Mutations in a minibinder against a GntR family regulator

The site on this GntR family transcriptional regulator from Thermotogota is chemically mixed. Positively charged arginines and polar side chains surround small hydrophobic patches, beside a glycine-rich loop with exposed backbone. A binder must cover the nonpolar surface while replacing the hydrogen bonds that the polar groups otherwise make with water. All structures and binding effects described here come from computation, not from measurement.

Target sequence: MWFGIDFHSSKPIYEQIKEKIKLLILSGKLREGDFVPSIRSLAENLEVNLNTVARAYRELVQEGVLEVKRGEGYIVSKVNMEKLQTQLEEKLRKVLEDCKKAGIPLERVLKLSKEVFGGDE

Starting minibinder, 83 residues: GAEWDVDNDDYLIVRFEGSVYRIYFNKDGTATVKKFDKNDLTSPLEIIELSKLSDLQEDDLYMLLFLGASEEEFLEFLKKYEQ

Computed backbone of the complex, before any changes:
Amino acid sequence: MWFGIDFHSSKPIYEQIKEKIKLLILSGKLREGDFVPSIRSLAENLEVNLNTVARAYRELVQEGVLEVKRGEGYIVSKVNMEKLQTQLEEKLRKVLEDCKKAGIPLERVLKLSKEVFGGDE
Amino acid sequence: GAEWDVDNDDYLIVRFEGSVYRIYFNKDGTATVKKFDKNDLTSPLEIIELSKLSDLQEDDLYMLLFLGASEEEFLEFLKKYEQ
Repeated sequence: MWFGIDFHSSKPIYEQIKEKIKLLILSGKLREGDFVPSIRSLAENLEVNLNTVARAYRELVQEGVLEVKRGEGYIVSKVNMEKLQTQLEEKLRKVLEDCKKAGIPLERVLKLSKEVFGGDE
Repeated sequence: GAEWDVDNDDYLIVRFEGSVYRIYFNKDGTATVKKFDKNDLTSPLEIIELSKLSDLQEDDLYMLLFLGASEEEFLEFLKKYEQ
């Protein structure tokens, strides 16, 4: 059980796979040198096409997040954690800009943030 | 189509300068590779049956292709597992 895929999202499945793996790295659940599953094993677990996982893995290798250990599989590379965090922060910024354009009050955004991060104080 | 094009049979399309290959990953872990002339995709020029690949050997095949292996390197890989 690695993670779930939202099959109803407008976000392509291969992008969801990439994001979930990056979150596992950021959270410390996957570390440099840890093996990720084989392409087939993950595809079976997620119930997605082999080529979808293969595409995600290829792109993660191109980004320096995964590397190939020939004959042994794919492993987590030595990753720039600040770069991964910045990528996540950029997504947050874009959502917040949309909230502002839509007229959602800052007070509401702060309330939701407190709820997500572990509750009201 | 595109290299990542998947039809009803979950196959991989690999294109080289003069040839196109379709790789079918069978449920039992074996694979069937069909070679075509780039100008005639209706009848394969050659069919290569591969023995059962381990998950690691499948990973290696995908990586070989992702890194832009030559047709010669690709065929050398296939010979190792040809039935």

The binder initially meets the target with its first helix, supported by strand residues and a loop near its N-terminus. Each step mutates the parent sequence, meaning the best design so far, and is compared with it.

In step 1, V6I/Y11R/E58R decreases predicted affinity. In the parent, binder V6 rests against target N51, the backbone of binder Y11 hydrogen-bonds to that asparagine, and binder E58 forms a salt bridge with target R40. The variant has no reliable pose. Charge repulsion from R40 is a plausible cause, although the mutations are not separated.

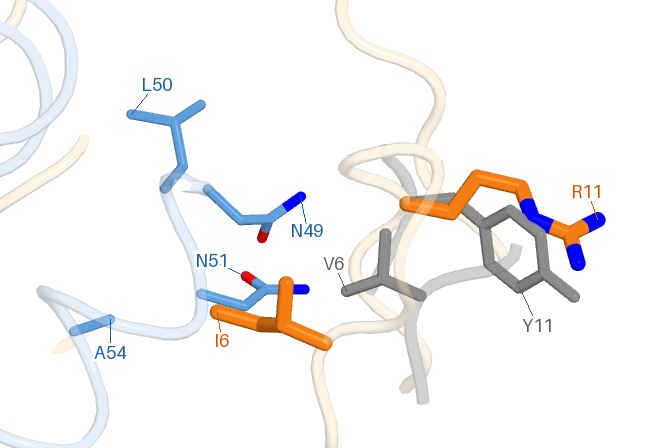
V6I and Y11R overlaid on the parent's pose near target L50 and N51, with old side chains gray, new ones orange and target residues blue. Throughout, dashed lines are the polar contacts of just the one model drawn; the discussion ignores those that don't recur across predictions.

S43T/L56Q comes out behind in the prediction in step 2. Binder S43 has no consistent target contact, while L56 lies against target G71 and E72. The variant cannot be placed with confidence, so contacts do not explain the loss.

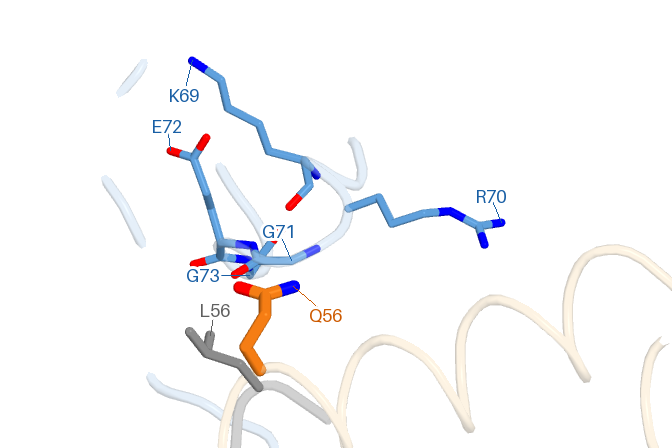
L56Q superimposed on the parent's pose, beside target G71, E72 and G73.

With S43T/S51G/L56Q in step 3, computed binding goes down sharply, again without a dependable pose. The only difference from step 2 is the glycine replacing binder S51, a loop residue with no regular target contact. The added flexibility may carry a cost of its own.

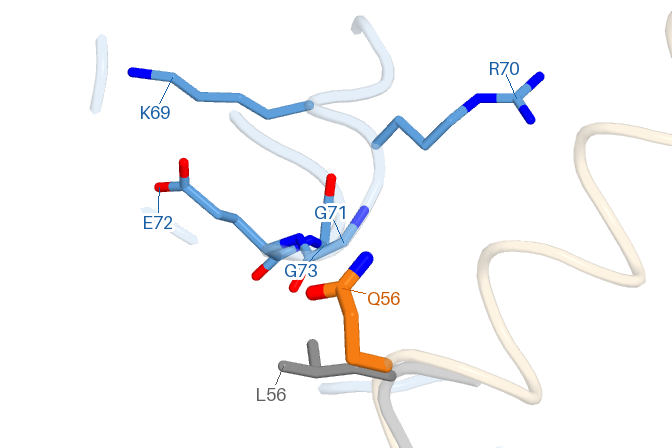
L56Q from this variant, laid onto the parent's pose along target K69 to G73.

Step 4, F25S/E58R/D59E, brings a large decrease in predicted affinity and leaves the pose uncertain. In the parent, binder F25 covers target L50, while D59 fits against target S38 and Y74 and hydrogen-bonds to the backbone of I39. Removing the ring, lengthening the acid and reversing the charge opposite target R40 could each contribute.

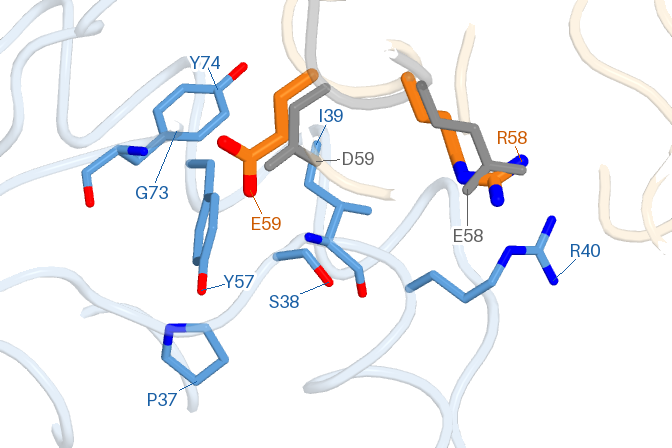
D59E and E58R overlaid on the parent's pose near target S38, I39, R40 and Y74.

W4E/D55E/E58W falls far behind in the prediction in step 5. Binder W4 originally lies on target A54 and R58, and D55 hydrogen-bonds to target S38. No trustworthy pose emerges, but the variant gives up both a broad aromatic surface and the acid paired with target R40.

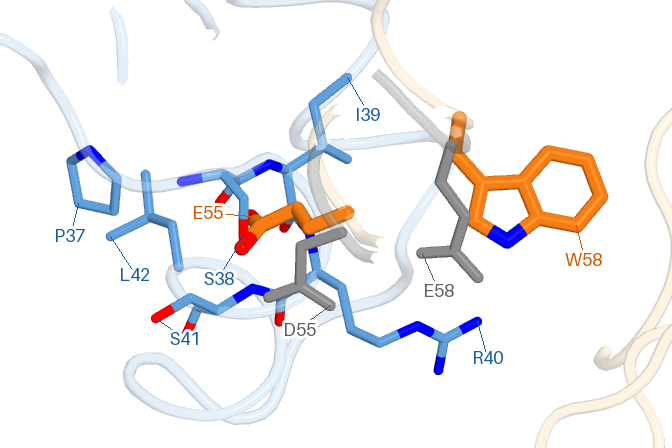
D55E and E58W placed on the parent's pose beside target S38, R40 and S41.

In step 6, N26Q/L67E increases predicted affinity greatly. Binder N26 only grazes target R40, whereas Q26 hydrogen-bonds to it through its backbone. Binder L67 has no steady partner, but E67 forms a salt bridge with target R70. Elsewhere, the backbone of binder N8 bonds to target N51, D59 packs against target I39, and M63 reaches target G73. Polar anchors on both arginines may seat the binder better, though neither mutation is tested alone. This variant becomes the parent sequence.

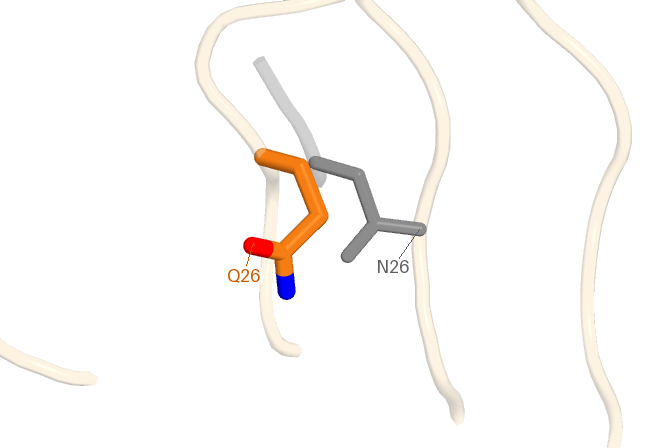
N26Q, with no target residue near enough to be drawn.

Computed binding goes down steeply with S19T/F36V/L56Q in step 7. Binder Q56 touches target G71 as well as E72, which the leucine already contacts, while binder D59 loses its packing against target I39. Binder positions 19 and 36 stay off the interface, so shrinking F36 may act indirectly, by disturbing the binder's sheet.

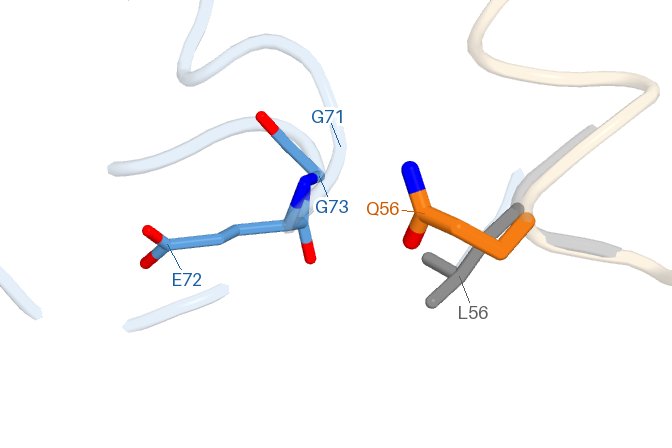
L56Q next to target G71, E72 and G73.

Step 8 introduces F66N/E67I, and predicted affinity decreases markedly. The variant, whose pose is unresolved, lacks the ring that covers target A54 and R58 and the acid that pairs with target R70. The loss is consistent with a nonpolar group suiting the first site and a negative charge the second.

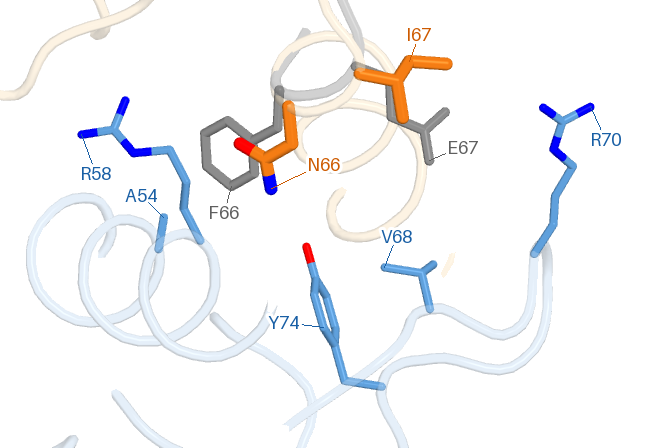
F66N and E67I near target A54, R58 and R70.

W4Y/V6I/Y62L comes out far behind in the prediction in step 9, with no credible pose. In the parent, binder W4 lies on target R58, and V6 on target N51 and R55. Binder Y62 covers target I39 and A54 while hydrogen-bonding to N51. Leucine keeps the hydrophobic character but has no hydroxyl, which may account for part of the decline.

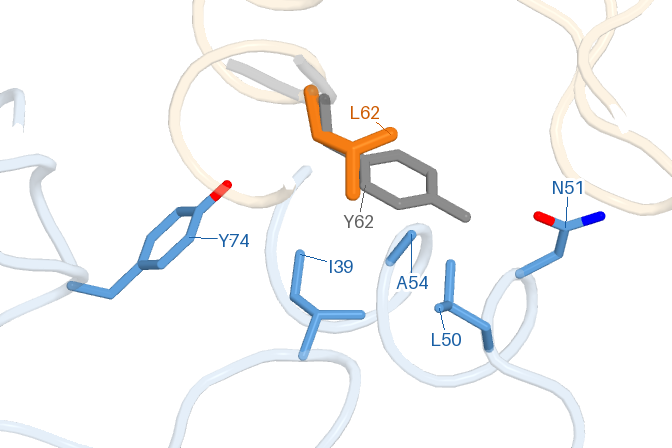
Y62L among target I39, L50, N51 and A54.

In step 10, V6S/D59F/M63D causes a large drop in computed binding, and the binder can no longer be positioned reliably. Phenylalanine cannot reproduce the hydrogen bond from binder D59 to the backbone of target I39. Aspartate puts a charge where binder M63 nestles among target V68, R70, G73 and Y74, and serine offers less packing surface than binder V6. Mismatched polarity is a likely explanation.

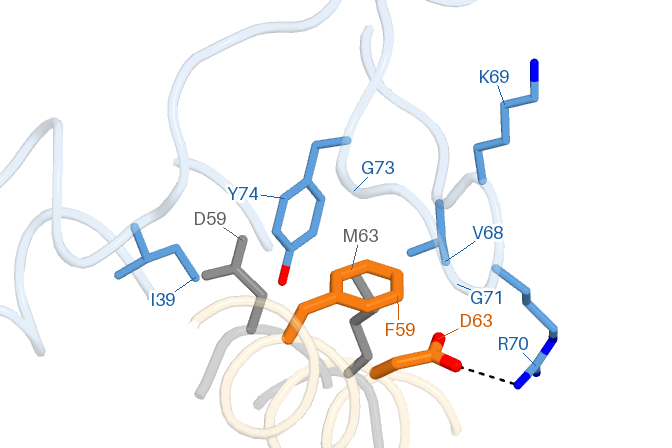
D59F and M63D near target I39, V68, G73 and Y74.

Predicted affinity decreases substantially with D59E/E67D in step 11, and the pose is again uncertain. Both charges are preserved, which points to side-chain length. Binder E59 may be too long for the space by target I39, or D67 too short to reach target R70.

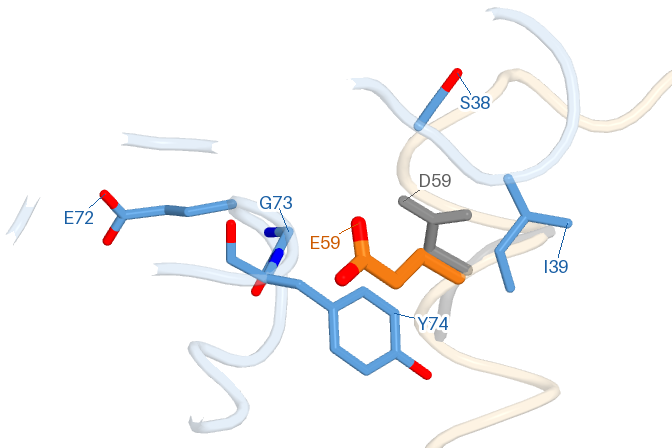
D59E superimposed on the parent's pose near target S38, I39 and Y74.

Step 12, Y11R/Q26N/L56I, comes out well behind in the prediction. Binder R11 only brushes target N51, N26 loses the backbone bond to target R40, and I56 contacts target G71 in place of E72. Binder N8 also loses its bond to N51, and V6 and D59 lose some packing. New contacts from binder D10 to target N49 and from Y62 to target L50 apparently do not compensate.

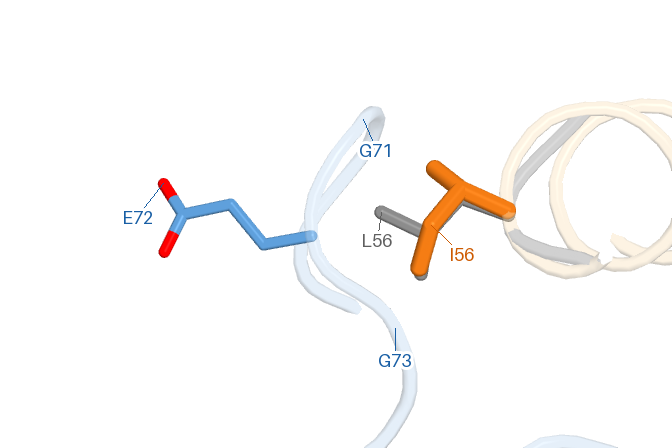
L56I alongside target G71, E72 and G73.

With N8I/D9H/Q26L in step 13, computed binding goes down. The parent's backbone hydrogen bonds from binder N8, D9 and Q26, to target N51, N49 and R40 respectively, give way to marginal contact or none. Because these bonds use main-chain atoms, the side chains probably matter by influencing local conformation.

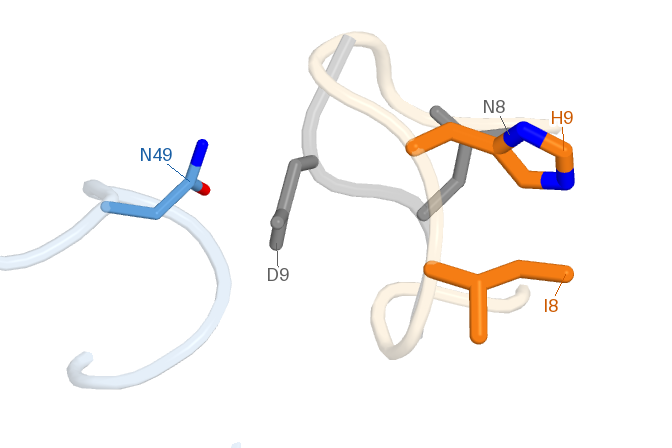
D9H and N8I near target N49.

E58Y/Y62I produces a large decrease in predicted affinity in step 14. Binder Y58 spreads over target I39, R40 and L50 but forms no salt bridge. Binder I62 still covers target I39 and A54, without the hydrogen bond to N51. Target R40 gains bonds to binder L53 and D55 while losing the one to Q26. Extra packing and rearranged bonds seem a poor substitute for the original polar contacts.

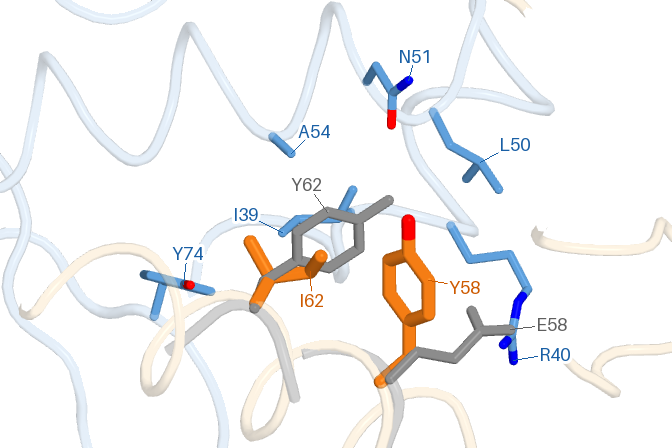
Y62I and E58Y facing target I39, R40, L50, N51 and A54.

In step 15, K27F/G29K/F66Y leaves the design far behind in the prediction. Binder Y66 keeps its packing on target A54 and R58 and adds a hydrogen bond to the A54 backbone. Binder F27, like the lysine before it, hardly meets target R40, whereas K29 now presses against it. Binder L56 gains target G71, and M63 loses G73. These contacts do not clearly explain the loss, though a lysine beside R40 may be repelled.

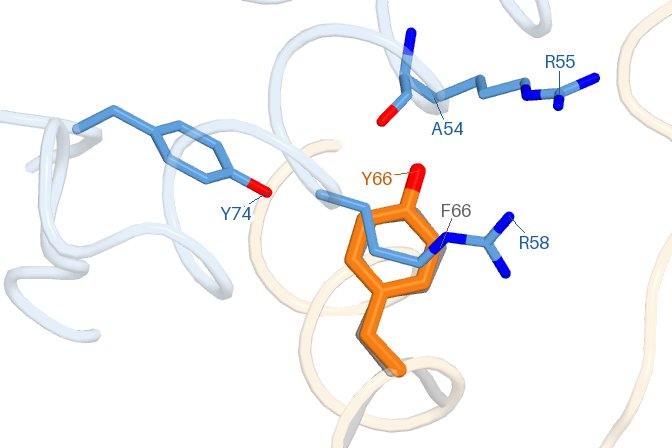
F66Y near target A54, R55 and R58.

Predicted affinity increases with L53M/L56Q/L65V in step 16. Where binder L56 touches only target E72, Q56 lies against G71 and E72 and hydrogen-bonds to the backbone of G73. Binder positions 53 and 65 make no lasting target contact before or after. An amide suits exposed backbone, but L56Q also appears in steps 2, 3 and 7, so any benefit seems to depend on the accompanying mutations. This variant becomes the parent sequence.

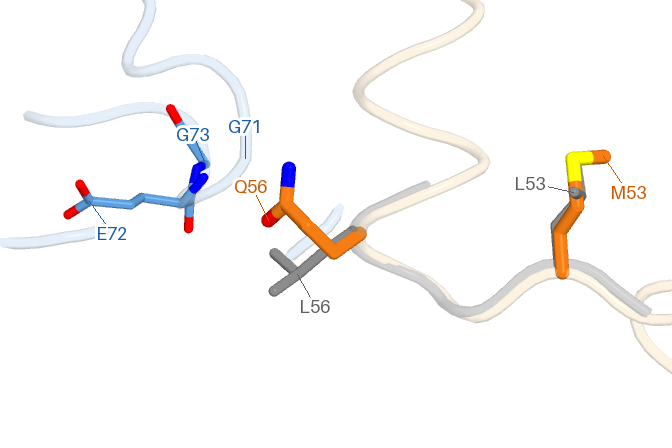
L56Q and L53M, with target G71, E72 and G73.

N8D/L12K sends computed binding sharply down in step 17. In the parent, the backbone of binder N8 bonds to target N51, which binder L12 only skims. The variant has no reliable pose. The new charges may unsettle this loop and the adjoining strand.

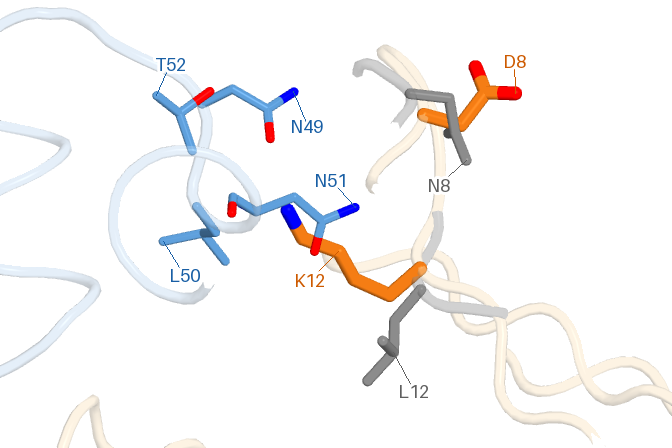
L12K and N8D overlaid on the parent's pose near target N49, L50 and N51.

The best design overall is that of step 16, carrying N26Q/L53M/L56Q/L65V/E67 with E67 arising from L67E. It comes out far ahead of the starting design in the prediction, and its interface is modelled with confidence.

Final sequence: GAEWDVDNDDYLIVRFEGSVYRIYFQKDGTATVKKFDKNDLTSPLEIIELSKMSDQQEDDLYMLVFEGASEEEFLEFLKKYEQ

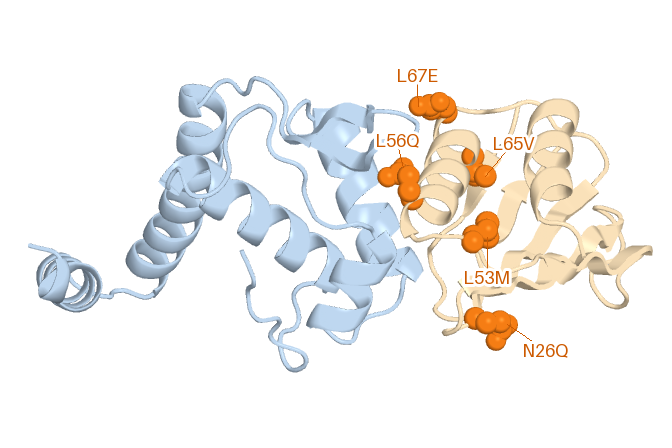
The final complex, with the target pale blue, the binder pale orange and side chains that differ from the start as orange spheres.

The predictions favor acids opposite the target's arginines: binder E58 at R40, E67 at R70 and, in the final model, D7 at R55. They favor short acids at binder positions 55 and 59, by target S38 and the I39 backbone, and glutamines at 26 and, in the right sequence context, 56. Nonpolar cover comes from binder W4 and F66 around target R58 and A54, F25 on target L50, and M63 by target V68 and Y74. Binder Y62 supplies both packing and a hydrogen bond to target N51, which binder V6 and the backbones of N8 and Y11 also engage.

Because the mutations come in groups, the case for any single position is an inference. Taken together, the predictions argue against positive charge near target R40, shrinking the binder's interface aromatics, placing a charge at binder position 63, altering the length of its paired acids, and disturbing the loop that faces target N49 and N51.